A binder for this site on the heme response regulator HssR must solve two chemical problems at once: covering oily side chains on a largely helical surface, and finding partners for the charged and polar groups beside them. The binder here is a nanobody. All structures and effects described are computed predictions, judged at the interface, and none is measured.

The target sequence is MILTYKEFSLLACLMENAGRAFTREQLLETVWGYDYEGGTRTVDVHVQTLRTKLGESGRFIETVRGVGYRFGE

The starting nanobody is QVQLQESGGGLVQPGGSLRLSCAASGFTSSIASMRWYRQAPGEEREFVAFILARVSVANYADSVKGRFTISRDNGKNTLYLQMNSLKPEDTAVYFCVAKAAGSPPSWGQGTQVTVSS

Predicted complex (target, then binder):
Amino acid sequence: MILTYKEFSLLACLMENAGRAFTREQLLETVWGYDYEGGTRTVDVHVQTLRTKLGESGRFIETVRGVGYRFGE
Amino acid sequence: QVQLQESGGGLVQPGGSLRLSCAASGFTSSIASMRWYRQAPGEEREFVAFILARVSVANYADSVKGRFTISRDNGKNTLYLQMNSLKPEDTAVYFCVAKAAGSPPSWGQGTQVTVSS
């Protein structure tokens, strides 16, 4: 399976901080940077793609209602 | 305490292959990621390869893509770097790095790889 650099970076951020919930804004800033002009929907699209590419392991990327996303322990 | 022990380095001719191993111990929580870095004499440490544990997804420096393969043994917390088509510019000390979730990364002491005619 092949991930783009941004998909890999997003997954790494979540996994290296497993259990921590990130807001979409925090993920956008961390992975895409302060100067990225796209919106937070970019994060949602990448999470959707990651869940699909990871198959069964995609279940570990959890939506935290009212907050954003985390990697489950 | 956390320990990383690299092995498998040595002298090899250009075009040859080596397999590096890194045994990890002492981690109190699951390892989230592991990496290889290398450092040639007089140079800064350089990223080589990065693997995310449990999902076995990897990323590589452009200079090694297609020649090196990072992998890990899920049962033993052992990281590998298969190095093929070695070139003199691959000569360096190779370091294993591992990170448990929420913790700073831990570094091994390094293993020497020398590619020379």

Residues are numbered sequentially along each chain, with no antibody scheme. At the outset, the nanobody's CDR2 loop lies across a hydrophobic patch that includes target F8, L11, A12 and M15, while CDR1 and CDR3 gather around target E16. Every mutation is in the binder, and each candidate is built on and compared with the working design, the best so far.

Does S56D/G102N/P105L gain or lose predicted affinity? Neither, so the working design stays. Positions 56 and 105 have no steady contact before or after. In CDR3, N102 keeps glycine's backbone hydrogen bond to target E16, meets target N17 and bonds to the backbone of target A18, while binder F50 loses target A12. The added contacts bring no net gain.

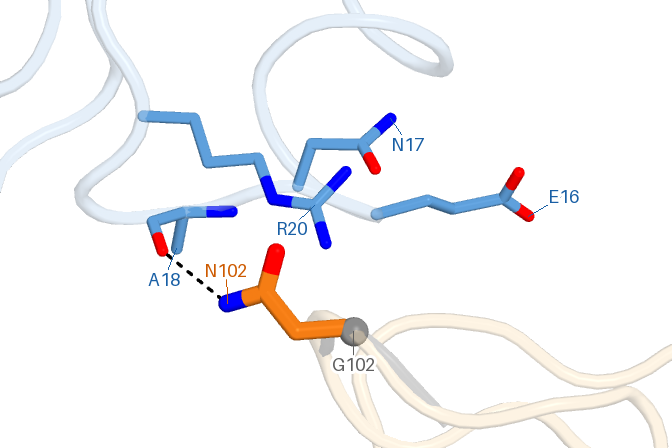
G102N near target E16, N17 and A18, with the old side chain gray, the new one orange and target residues blue. The close-ups each come from a single predicted structure, whose polar contacts are dashed; a bond that most other predictions lack is treated as absent in the text.

Does S33K/R54L/K99F represent an improvement in modelled binding? No, a large regression, with no reliable pose. The mutations replace S33, which hydrogen-bonds to target E16, K99, which lies against it, and R54, which rests on target F60. Disturbing two neighbours of that glutamate may be costly, but the effects cannot be separated.

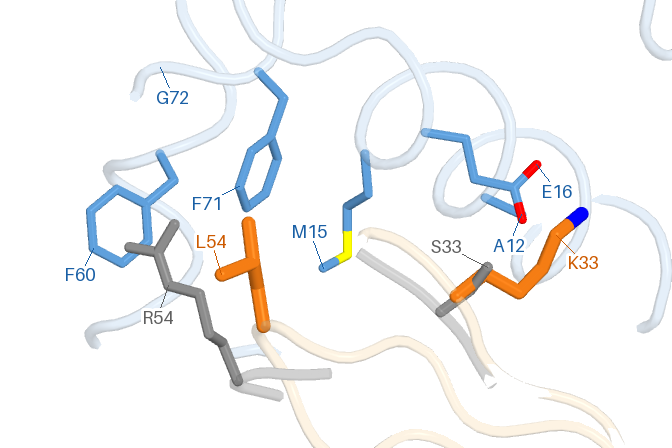
S33K and R54L, laid onto the earlier design's pose, near target M15, E16 and F60.

Is F50S worth pursuing? No, it is predicted to bind worse. In CDR2, F50 covers target F8 and A12, whereas serine reaches only F8. Target M15 also trades binder V55 for A32. A small polar side chain probably makes a poor cover for this oily surface.

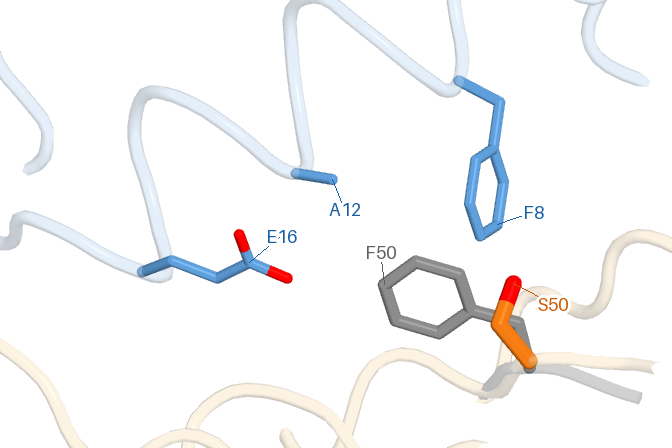
F50S beside target F8, A12 and E16.

Would you say S33D/V57G/G102F is predicted to improve on the working design? No, it is a long step backward, and its placement is uncertain. Aspartate plausibly repels target E16, glycine removes the side chain covering target M1, L3 and F8, and phenylalanine adds bulk where G102 bonds to the backbone of E16. Any of these could contribute.

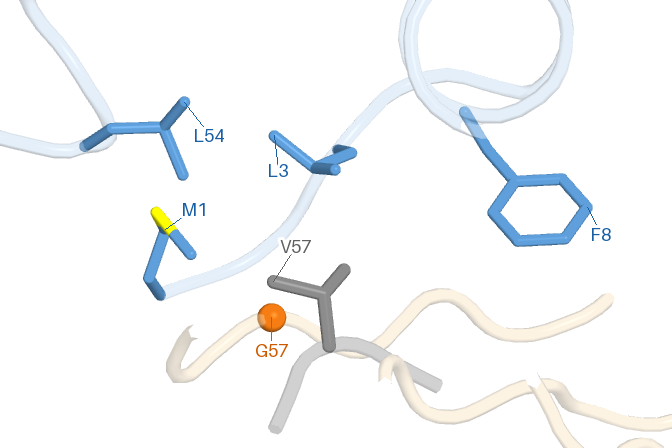
V57G near target M1, L3 and F8.

Briefly, what does A53I do to predicted binding? It improves it, and this becomes the working design. Both alanine and isoleucine only graze target M15, so the contacts do not explain the gain. The branched side chain may help shape CDR2, whose R54 now rests on target F71 instead of F60.

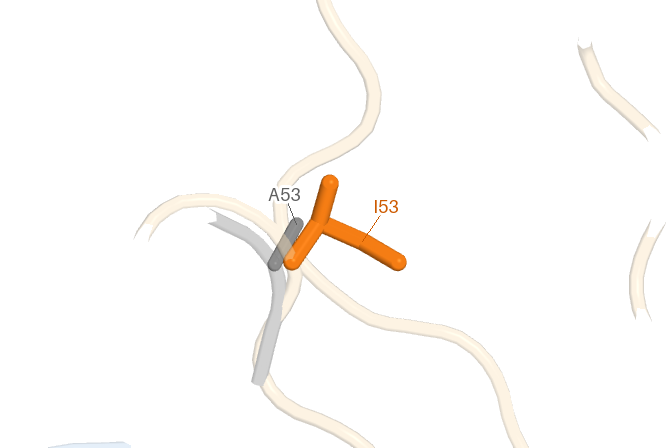
A53I, with no target residue close enough to be drawn.

Does A101P gain or lose computed affinity? Neither, and it is set aside. Alanine in CDR3 touches only target A18, while proline spreads across target E16, N17 and A18. Binder G102 loses its backbone hydrogen bond to E16, however, so the two changes may cancel.

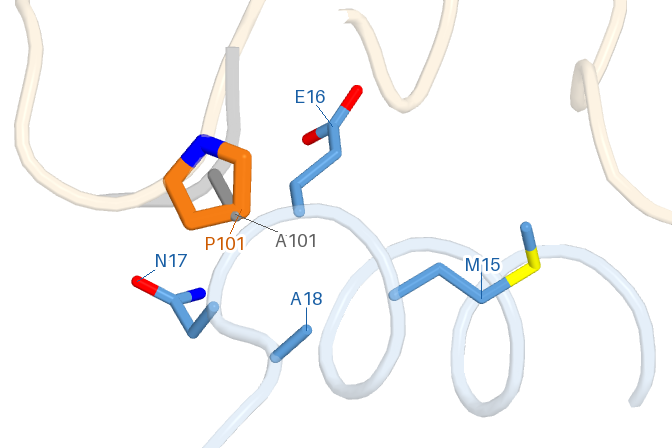
A101P beside target E16, N17 and A18.

Is L52F/R54K an improvement in predicted binding? No, a severe regression. F52 meets the same target residues as leucine, F8, L11, A12 and M15, and K54 adds target F60 to F71. Binder V55 gains target S57, but binder S33, F50 and V57 each lose some packing. This suggests that the larger ring pushes its neighbours out of place, although neither mutation is tested alone.

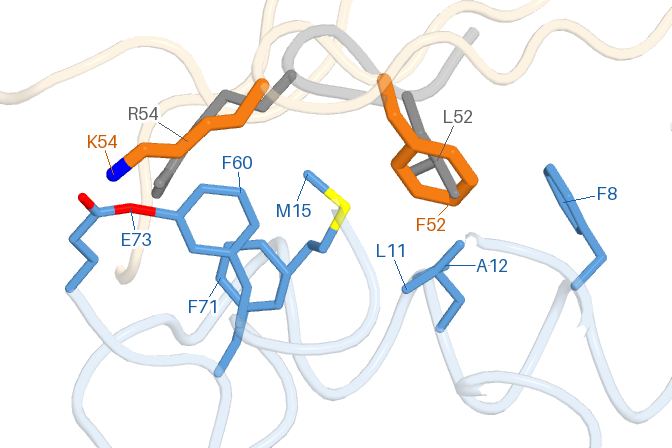
L52F and R54K near target F8, L11, M15, F60 and F71.

Is F50V/V57I worth pursuing? Yes, it is predicted to bind better and becomes the working design. V50 keeps target F8 but gives up A12, and I57 covers target M1, L3 and F8 as valine did. The extra carbon at 57 may fill that patch more snugly, though the credit belongs to the pair. Since valine loses the same A12 contact as serine, polarity or smaller size may better explain the F50S result.

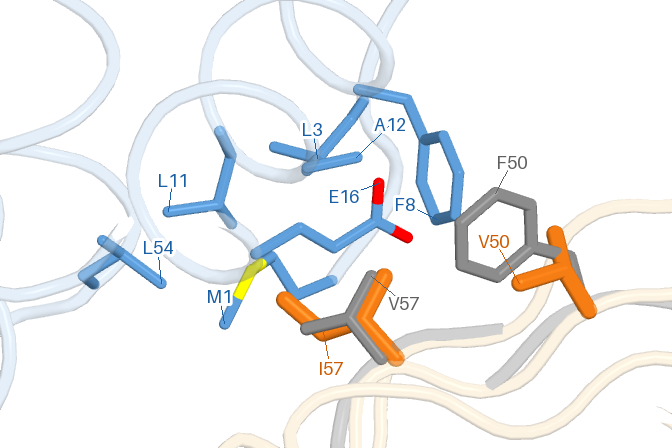
V57I and F50V near target M1, L3, F8 and A12.

Could you say whether L52R/I53Y is expected to improve on the working design? It falls far behind, and no dependable pose emerges. Arginine brings a charge to leucine's place among target F8, L11, A12 and M15, where burial would probably be expensive. Tyrosine also replaces the helpful I53 at the fringe of M15.

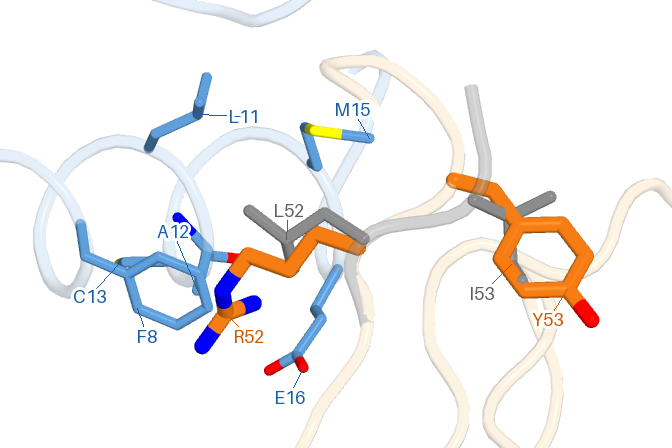
L52R and I53Y, laid onto the earlier design's pose, near target F8, L11, A12 and M15.

In short, how does L52I/R54F/G102S affect modelled binding? It impairs it greatly. I52 keeps leucine's partners, and F54 extends from target F71 to M15, S57 and F60, while binder V55 loses M15. S102 lets go of target E16, whose backbone bonds to binder K99 instead. Broader contact need not mean better fit: isoleucine's earlier branch or the lost charge at 54 may matter.

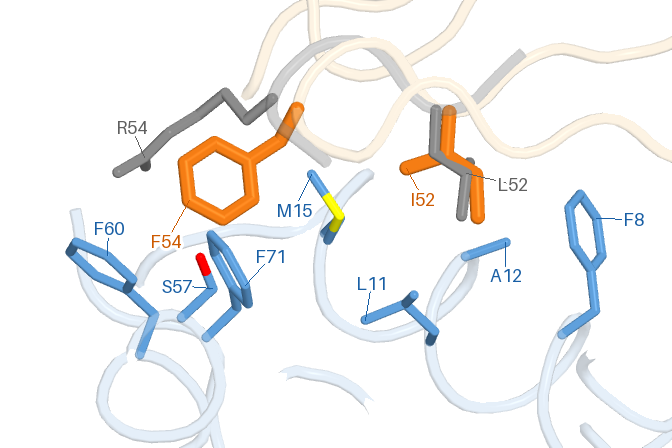
L52I and R54F near target F8, L11, M15, F60 and F71.

Does S33V/I53L/G102D gain or lose predicted affinity? It loses affinity. V33 still touches target E16 but lacks the hydroxyl to hydrogen-bond with it. D102 and binder A32 both lose E16, although binder K99 gains a bond to its backbone. L53, like isoleucine, only brushes target M15. Weaker polar support for the glutamate is a likely cause.

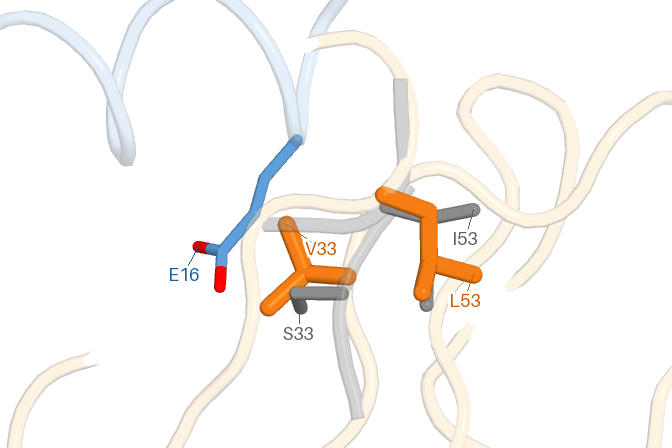
S33V and I53L with target E16.

Does I53M/A58I represent an improvement in computed binding? No, a regression. M53 stays at the edge of target M15, and I58 loses alanine's faint touch on target F8. Binder V55 slips off target L54, while binder K99 bonds to the backbone of target E16. With so little direct contact at either mutated position, a change in CDR2 shape is plausible.

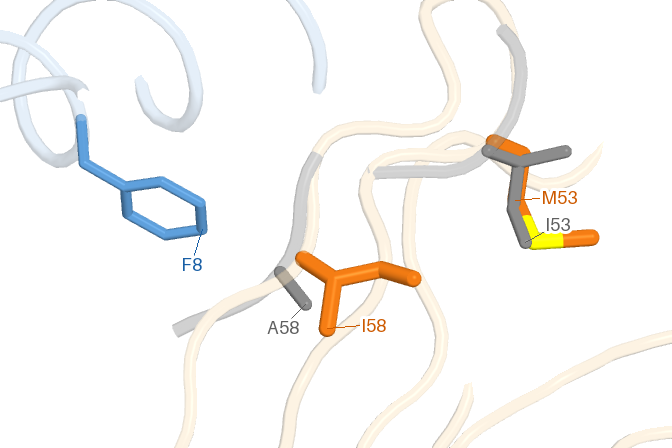
I53M and A58I with target F8.

Is V55H/K99N/A100R worth pursuing? No, it is predicted to bind far worse. H55 retains target M15 and L54, N99 still lies against target E16, and R100, like alanine, hardly reaches it. Binder G102 loses its backbone bond. Polarity against two oily residues, or one less positive charge directly against E16, could account for the drop.

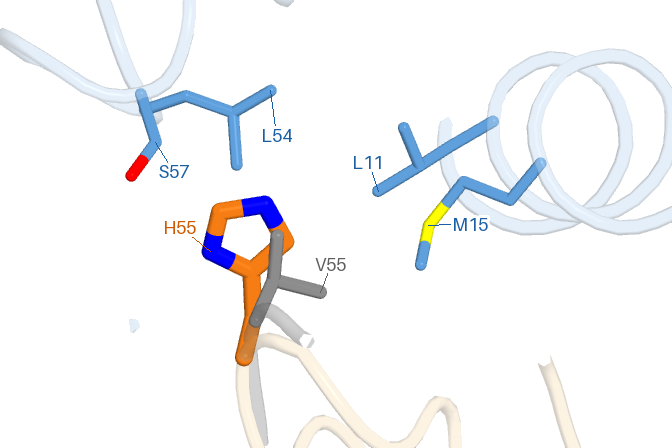
V55H near target L11, M15 and L54.

Would you expect R54T/A101T to outdo the working design? No, the prediction is a step backward. T54 touches target F60 as well as F71, and T101 keeps alanine's contact with target A18. These contacts leave the loss unexplained, though threonine gives up a long, positive side chain near target E73.

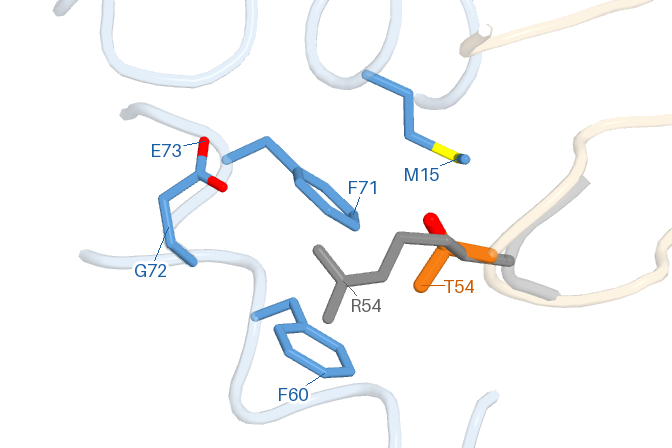
R54T near target F60, F71 and E73.

Briefly, what about R54K/A100R/A101P and predicted binding? It improves, making this the working design. K54 adds target F60 to F71 and forms a salt bridge with target E73. R100 remains marginal to target E16, and P101 again spans target E16, N17 and A18 at the cost of G102's backbone bond. Proline alone was neutral, so the salt bridge is an attractive explanation, but it is not isolated, and K54 did not form it alongside F52.

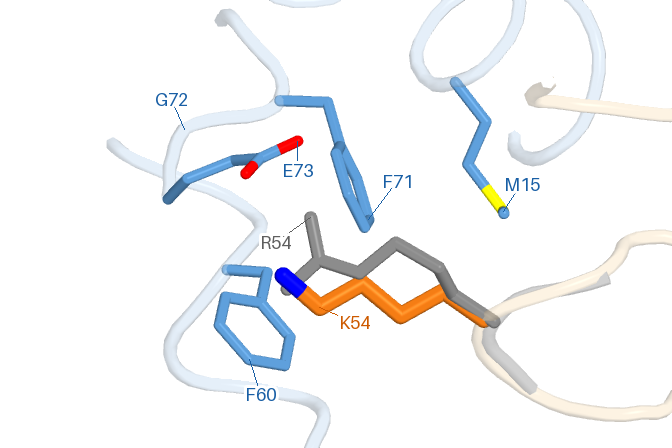
R54K near target F60, F71 and E73.

Does V50Y/L52H/R100K gain or lose modelled affinity? It loses heavily, with no trustworthy pose. Two rings bearing polar groups replace the aliphatic side chains on target F8, and histidine must also face target L11, A12 and M15. That seems likelier to matter than exchanging positive residues at the peripheral position 100.

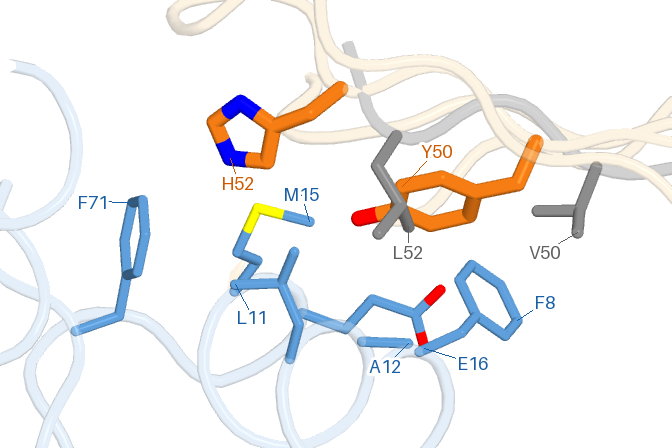
L52H and V50Y near target F8, L11, A12 and M15.

Is I57F an improvement in predicted binding? No, a regression. Phenylalanine keeps isoleucine's contacts with target M1, L3 and F8 and also reaches target L54. Despite that reach, a flat ring probably fits here less well than a compact, branched side chain.

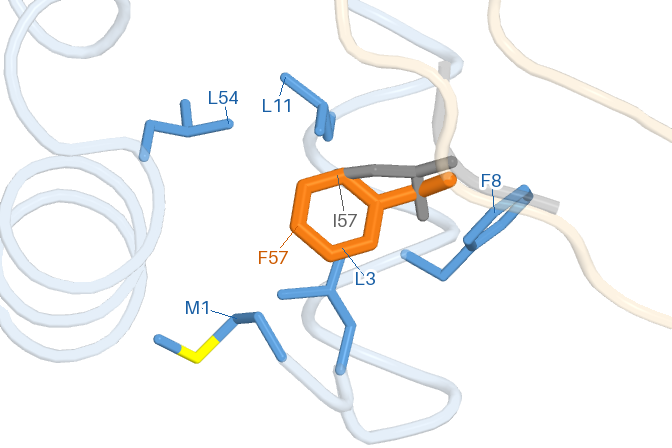
I57F near target M1, L3, F8 and L54.

The best design overall carries F50V/A53I/R54K/V57I/A100R/A101P. It is predicted to bind far better than the starting nanobody, and its modelled interface is confident.

Its sequence is QVQLQESGGGLVQPGGSLRLSCAASGFTSSIASMRWYRQAPGEEREFVAVILIKVSIANYADSVKGRFTISRDNGKNTLYLQMNSLKPEDTAVYFCVAKRPGSPPSWGQGTQVTVSS

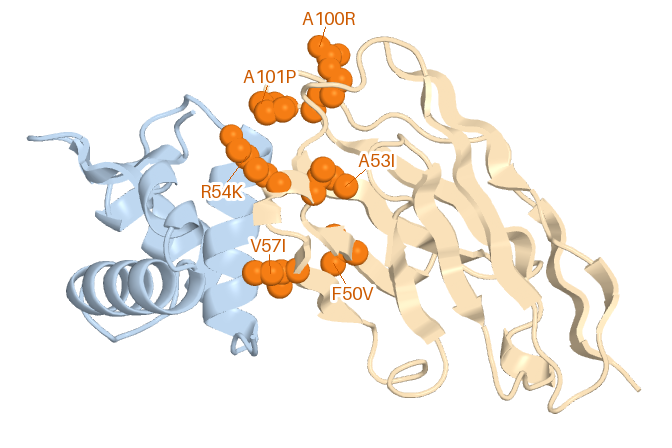
The final complex, with the target pale blue, the binder pale orange and side chains that differ from the start as orange spheres.

For this target, the predictions favor aliphatic CDR2 side chains on the hydrophobic patch. Binder L52 sits centrally on target F8, L11, A12 and M15, and every candidate replacing it fares far worse, though always with other mutations present. Around it, the preferred residues are V50 on target F8, V55 on target M15 and L54, and I57 on target M1, L3 and F8. Binder I53 helps despite minimal contact.

At the edges, the predictions favor polar partners for two target glutamates. E16 takes a hydrogen bond from binder S33 and a salt bridge from binder R35, with K99 and P101 alongside, while the backbone bond from G102 appears dispensable. E73 pairs with binder K54, which also lies across target F60 and F71. The models argue against polar or charged groups in the oily centre, aromatic rings at binder positions 52 and 57, and removing E16's side-chain partners.